# Mutating a nanobody against an Arthrobacter HPt domain protein

The target, an HPt domain-containing protein from Arthrobacter sp. MYb227: MGYLIMSFSPENVSMAMSTGALDSMVCPGTLDKLAEDLGDEYTSRFVMQFCAMLPTRLSRLEEAMRGINSVAGQDAALSLKSGAFMAGATALAELAEALFRAFRDGLFDHLSELINRAREIGLRSIQILSNRFNE

The starting nanobody: QVQLQESGGGLVQPGGSLRLSCAASGFISNYFQMRWYRQAPGEEREFVAFILLSIDITNYADSVKGRFTISRDNGKNTLYLQMNSLKPEDTAVYFCVAVKTRRNKSWGQGTQVTVSS

Folding the sequences together gives this model.
């Protein structure tokens, strides 16, 4: 079985948020390093695009789940993981990896909960990154 | 370059409400976000709230969460801040900010909000 309930449980996410692990939910240094290497203009456009595309990427995951489409789900999960990792959204990247494995392994019964968690964590990650990078 | 004009400030009693407006002159559709900041006399400028223009996701400073609501109109050229349950510590000049990029920001001139009996 490709899933671990402990990895994706509300308790794991809630504990990270309640113990100050919000600072570890994202790696703010990732965008700072990107800005240092490629400049503020490029990095600001990247953050804007990452934020703008998140709802579409989450919607593709839901569509793949409803259509029982493992290939589309794996592709959407990898796209989400790649964008999240580059943005420093480390918790979201981990959830995207779990979504990828769930689609790959045909664990469609668990996808709705995982996608809901990804939506919640994605929202929090966008808020943190958008605030801290632009200060 | 966009120009921003705040309005709606004034004197209000504790527990009261005010609605601030920020009118933008020019296109803001390609801007990243709109923000509200405030500054009390002798203090540094403080973040209040933002809204991302592409997907309308919002965020608030802890000190105003649950009491203030940031929003914008359908034309997306006017930003609002609904302020409820106002407290004396909310007294400040409130600034509207349009953020195109990290280093490309346009500021309004501010509107005074005073919460006092």

Residues are numbered sequentially along each chain, with no antibody numbering scheme. The site is mostly helical. The nanobody's CDR1 and CDR2 loops cover a nonpolar patch that includes the target's Val47, Met48, Cys51, Leu123 and Ile126, and reach a polar stretch from Gln127 to Glu135. CDR3 brings positive charge to the target's Asp40. All structures and binding effects here are computed rather than measured, so they may be mistaken.

## Ile57 to Val

The first candidate changes Ile57 to Val in CDR2, which is predicted to be helpful. Valine keeps the branched, nonpolar shape with one carbon fewer, and rests against the target's Leu123 and Ile126 just as isoleucine does. It may fit more comfortably, though the contacts alone do not explain the gain. This candidate becomes the running best.

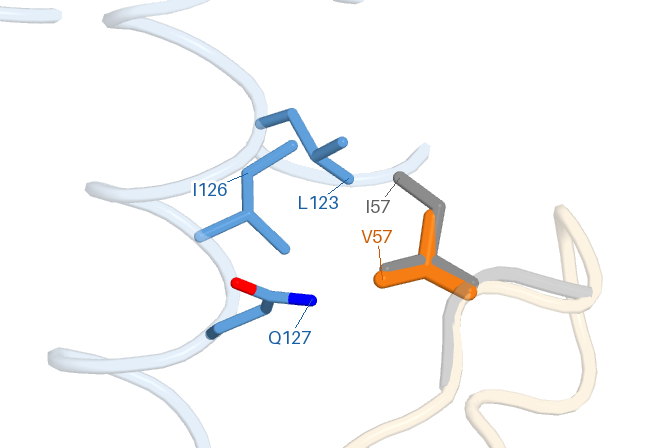
Ile57 to Val beside the target's Leu123, Ile126 and Gln127, with the old side chain gray, the new one orange and target residues blue. Here and below, any dashes link polar atoms that lie close in one sampled model; only those that persist from model to model count as bonds in the text.

## Arg35 to Val and Ser54 to Asp

With Arg35 to Val in CDR1 and Ser54 to Asp in CDR2, predicted binding is stronger. Arginine's hydrogen bond to the target's Asn131 gives way to valine packing on Asn134, while Asp54 lies against the target's Ala52 as serine did.

The framework also joins in, with Tyr37 hydrogen bonding to the target's Asn134 and Phe47 packing against it, although CDR3 loses some contacts there and at Asp40. A shorter residue 35 may let the framework approach, but this pair cannot tell us which mutation matters. Both are carried forward.

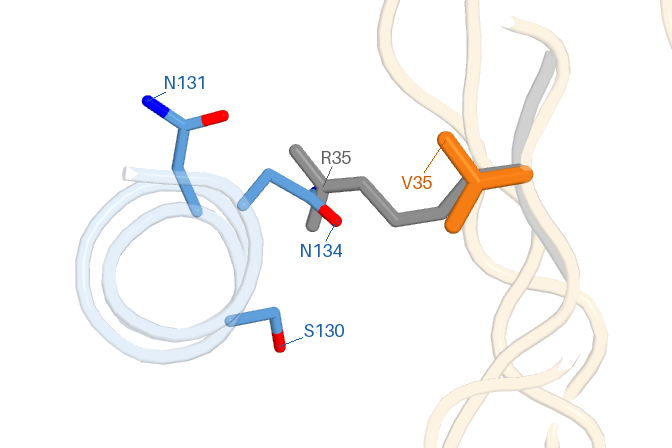
Arg35 to Val, with the target's Ser130, Asn131 and Asn134.

## Phe32 to Tyr and Phe50 to His

Combining Phe32 to Tyr in CDR1 with Phe50 to His in CDR2 comes out far behind in the prediction. In the running best, Phe32 sits among the target's Val47, Met48, Cys51, Ser130 and Phe133, and Phe50 covers Gln127, Ser130 and Asn131. The candidate cannot be placed reliably on the target, so its contacts are unknown. Both replacements add polar groups, which can be costly to bury, and either could be responsible. Both phenylalanines stay.

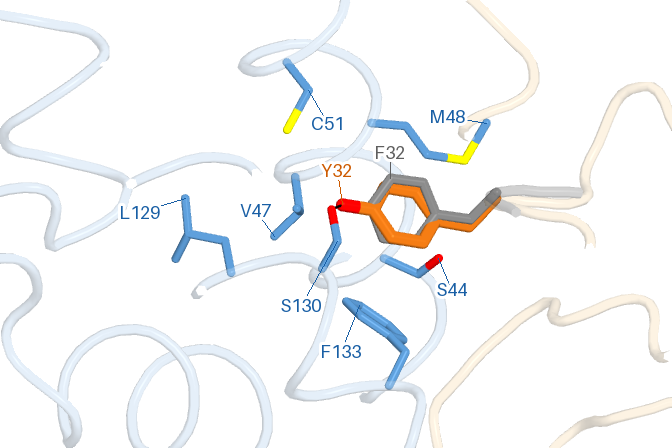
Phe32 to Tyr, with target residues including Val47, Met48, Cys51 and Phe133.

## Gln33 to Met and Thr101 to Ser

Gln33 to Met in CDR1, together with Thr101 to Ser in CDR3, is predicted to be harmful. Glutamine hydrogen bonds to the target's Asn134 and the backbone of Ser130, whereas methionine only packs on Phe133. Ser101 trades threonine's packing on the target's Asp40 and Ser44 for a hydrogen bond to Glu41. The nanobody's Val35 and Tyr37 also let go of the target's Asn134. Disruption around that asparagine is a plausible cause, though the mutations' effects cannot be separated. Neither is kept.

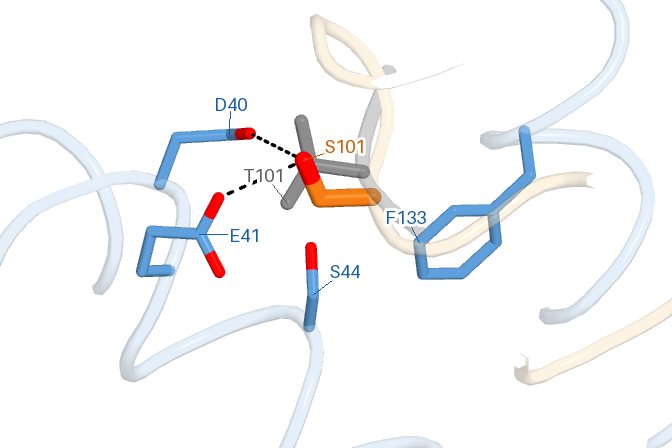
Thr101 to Ser, with the target's Asp40, Glu41, Ser44 and Phe133.

## Gln33 to Ser

Gln33 to Ser alone makes predicted binding much weaker, and no dependable binding arrangement emerges. Serine is polar, but probably too short to reach the target's Ser130 backbone and Asn134 as glutamine does. Gln33 remains.

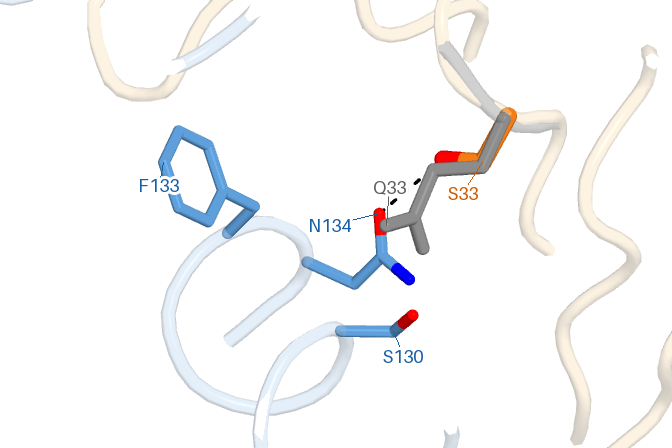
Gln33 to Ser, with the target's Ser130, Phe133 and Asn134.

## Ile55 to Tyr and Arg103 to Tyr

The candidate carrying Ile55 to Tyr in CDR2 and Arg103 to Tyr in CDR3 comes out behind in the prediction. Tyr55 keeps isoleucine's packing on the target's Cys51 and Ala52, loses Pro55, and adds a hydrogen bond to the Met48 backbone. Tyr103 leans on the target's Asp40, which arginine only grazed, but offers it no positive charge. The nanobody's Phe32, Asp54 and Thr101 all lose packing, suggesting that one or both rings displace their neighbours. The pair is dropped.

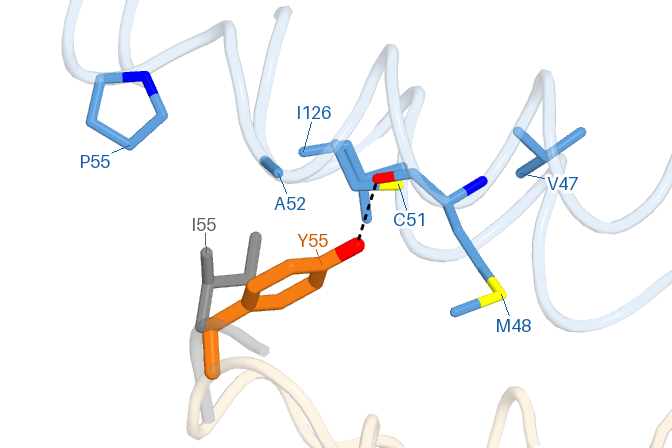
Ile55 to Tyr, with target residues including Met48, Cys51, Ala52 and Pro55.

## Gln33 to Leu

Gln33 to Leu is predicted to be very harmful, leaving the nanobody's placement uncertain. Leucine is close to glutamine in size, but its side chain cannot form hydrogen bonds. Taken with serine and methionine, this suggests that the position needs both reach and a polar tip. The running best keeps glutamine.

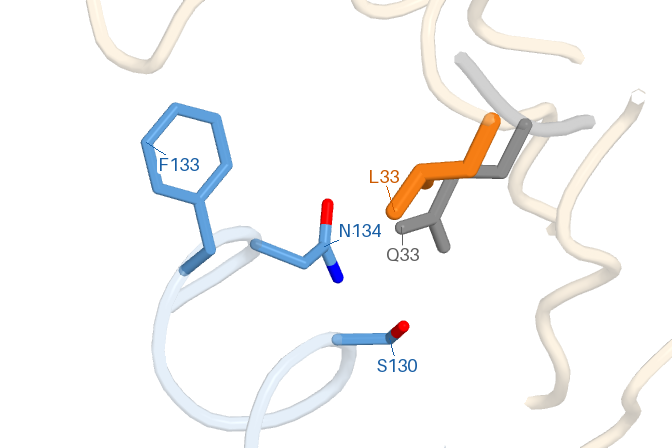
Gln33 to Leu, with the target's Ser130, Phe133 and Asn134.

## Phe32 to Met

Phe32 to Met comes out ahead in the prediction. Methionine retains the packing on the target's Val47, Met48 and Phe133 while giving up Cys51 and Ser130, and the nanobody's Ile55 leaves the target's Pro55. A longer set of contacts is evidently not always an advantage. A flexible, nonpolar chain may settle into this patch more easily than a rigid ring. Met32 joins the running best.

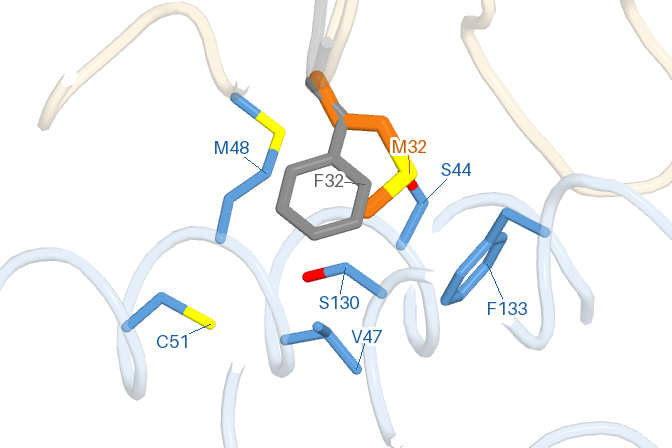
Phe32 to Met, with target residues including Val47, Met48 and Phe133.

## Asn59 to Asp

Predicted binding is about the same after Asn59 to Asp in CDR2. Aspartate still packs on the target's Gln127 and adds a salt bridge to Arg124. Elsewhere, the nanobody's Tyr37 gains packing on the target's Asn134, and Leu52 loses it on Ser130. Charged groups must shed water to pair up, which may cancel the bridge's benefit. Asn59 is retained.

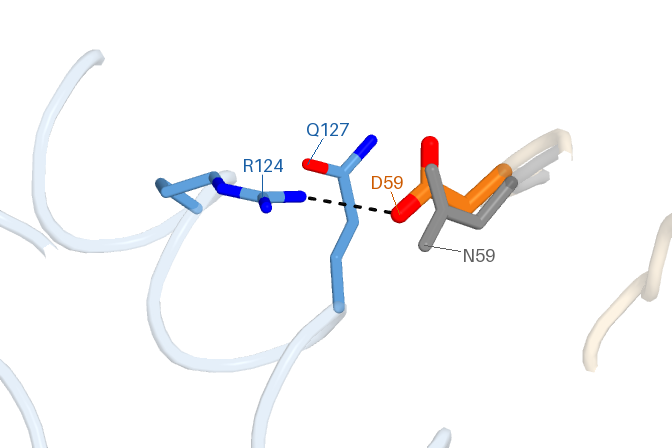
Asn59 to Asp, with the target's Arg124 and Gln127.

## Val35 to Ile and Val57 to Ile

Val35 to Ile, paired with the reversal Val57 to Ile, leaves predicted binding far weaker. Ile35 still meets the target's Asn134, and Ile57 still meets Leu123 and Ile126. The nanobody's Leu52 slips off the target's Ser130, while Lys105 gains a hydrogen bond to the Glu135 backbone. These small shifts do not explain so large a fall. The earlier preference for Val57 suggests that extra bulk contributes, but the share due to Ile35 is unknown. Both valines stay.

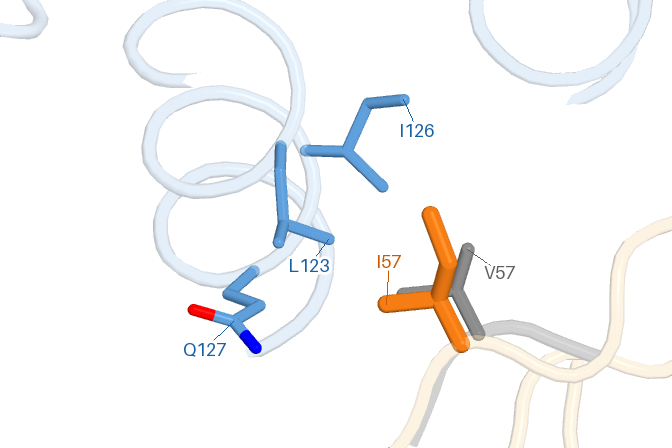
Val57 to Ile, with the target's Leu123, Ile126 and Gln127.

## Val35 to Arg

Reversing Val35 to Arg by itself is predicted to be strongly harmful. Arginine regains its hydrogen bond to the target's Asn131, but the nanobody's Gln33 and Tyr37 lose theirs to Asn134. Met32 also shifts from the target's Phe133 toward Ser44 and Asn134. The long, charged side chain seems to disturb the surrounding fit, which supports valine as a contributor to the earlier paired gain. Val35 is kept.

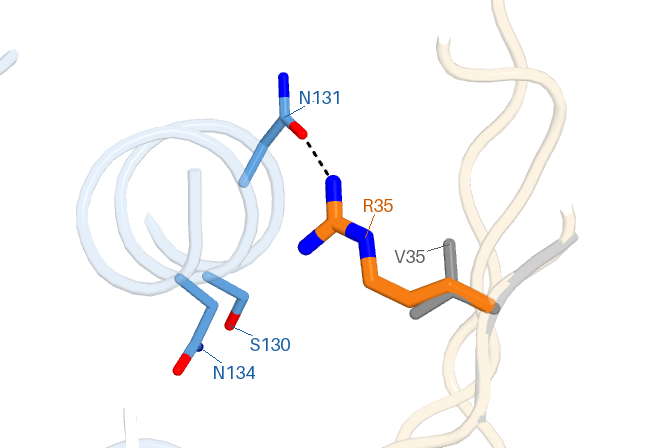
Val35 to Arg, with the old nanobody laid onto the new pose beside the target's Ser130, Asn131 and Asn134.

## Met32 to Phe and Val35 to Arg

Making Met32 to Phe and Val35 to Arg together also comes out well behind in the prediction. Phe32 touches the same target residues as methionine, and Arg35 now packs on the target's Asn134 as valine did. However, the framework's Tyr37 and Phe47 lose contact with that asparagine, and Leu52 leaves the target's Ser130. Each exchange is unfavorable on its own, and the ring does not rescue the arginine. The running best stands.

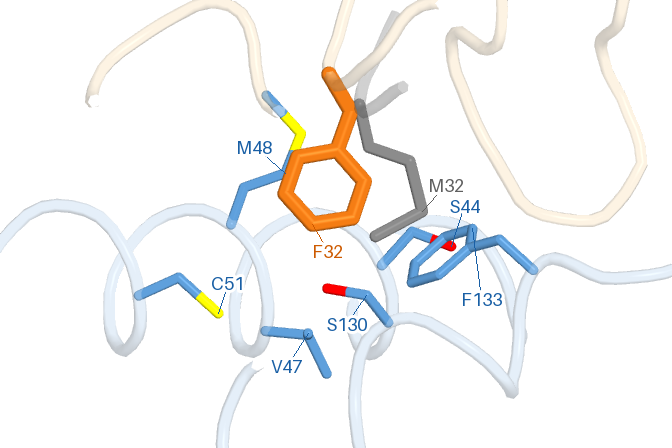
Met32 to Phe, with target residues including Val47, Met48 and Phe133.

## Asn59 to Ser

Asn59 to Ser is predicted to be harmless but brings no gain. Serine lies against the target's Gln127 just as asparagine does, so this position appears to accept several small polar side chains. The mutation is not adopted.

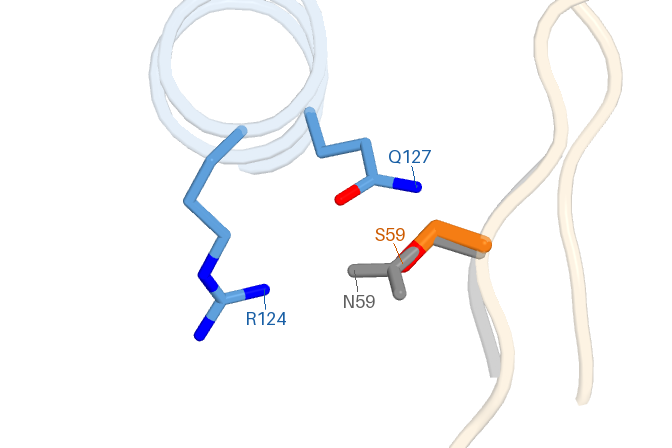
Asn59 to Ser, with the target's Arg124 and Gln127.

## Arg103 to Lys

Arg103 to Lys leaves predicted binding essentially unchanged. Arginine forms a salt bridge with the target's Asp40 in the running best, whereas lysine only brushes it. That particular bridge may matter little as long as positive charge remains nearby. Arg103 stays.

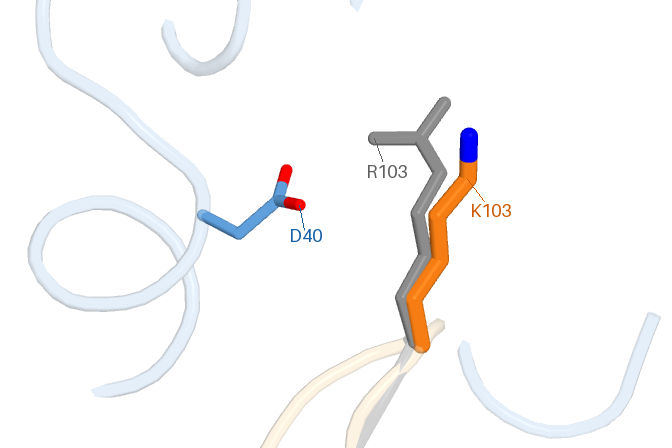
Arg103 to Lys, with the target's Asp40.

## Asp54 to Glu

Asp54 to Glu comes out level in the prediction. The longer glutamate packs against the target's Met48 and Ala52, which aspartate now scarcely reaches. Neither offers a partner for negative charge, perhaps explaining why closer contact adds little. Asp54 is retained.

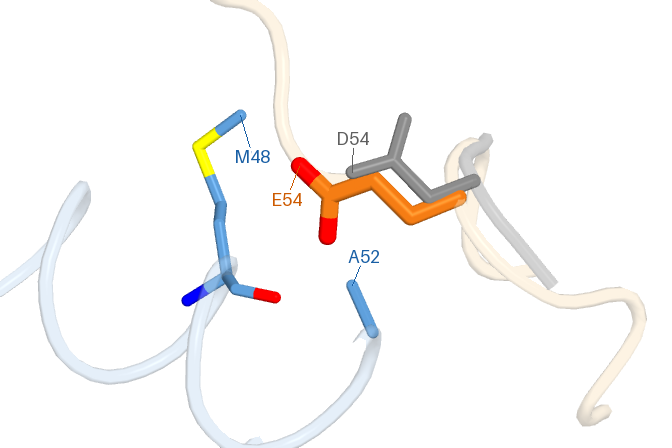
Asp54 to Glu, with the target's Met48 and Ala52.

## The resulting nanobody

The best design overall carries Phe32 to Met, Arg35 to Val, Ser54 to Asp and Ile57 to Val. Its predicted binding is far stronger than that of the starting nanobody, and its interface is modelled with confidence.

Its sequence: QVQLQESGGGLVQPGGSLRLSCAASGFISNYMQMVWYRQAPGEEREFVAFILLDIDVTNYADSVKGRFTISRDNGKNTLYLQMNSLKPEDTAVYFCVAVKTRRNKSWGQGTQVTVSS

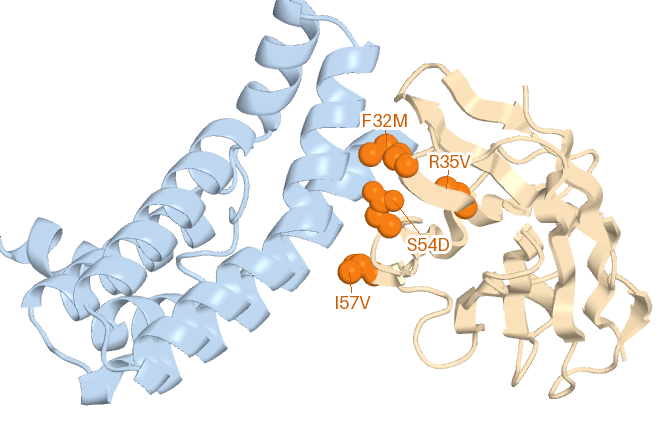
The whole final complex, with the target pale blue, the nanobody pale orange and side chains that differ from the start as orange spheres.

## What this target wants from a binder

The predictions favor modest nonpolar side chains around a well-placed polar one. Flexible Met32 suits the target's Val47, Met48 and Phe133, and compact Val57 suits Leu123 and Ile126. Gln33 reaches the target's Ser130 backbone and Asn134, while a small Val35 appears to let Tyr37 and Phe47 gather around that asparagine.

The nanobody's Phe50, Leu52 and Ile55 supply further packing, and its Arg102 and Arg103 pair with the target's Asp32 and Asp40, respectively, though their individual importance is less certain. Nanobody positions 54, 59 and 103 tolerate conservative swaps.

The predictions argue against replacing Gln33, putting arginine at 35 or enlarging Val57. They also disfavor more polar rings at 32 and 50, and tyrosines at 55 and 103, though these were tested only in pairs. An added salt bridge or hydrogen bond offers no assured gain, especially if it unsettles the fit around the target's Asn134.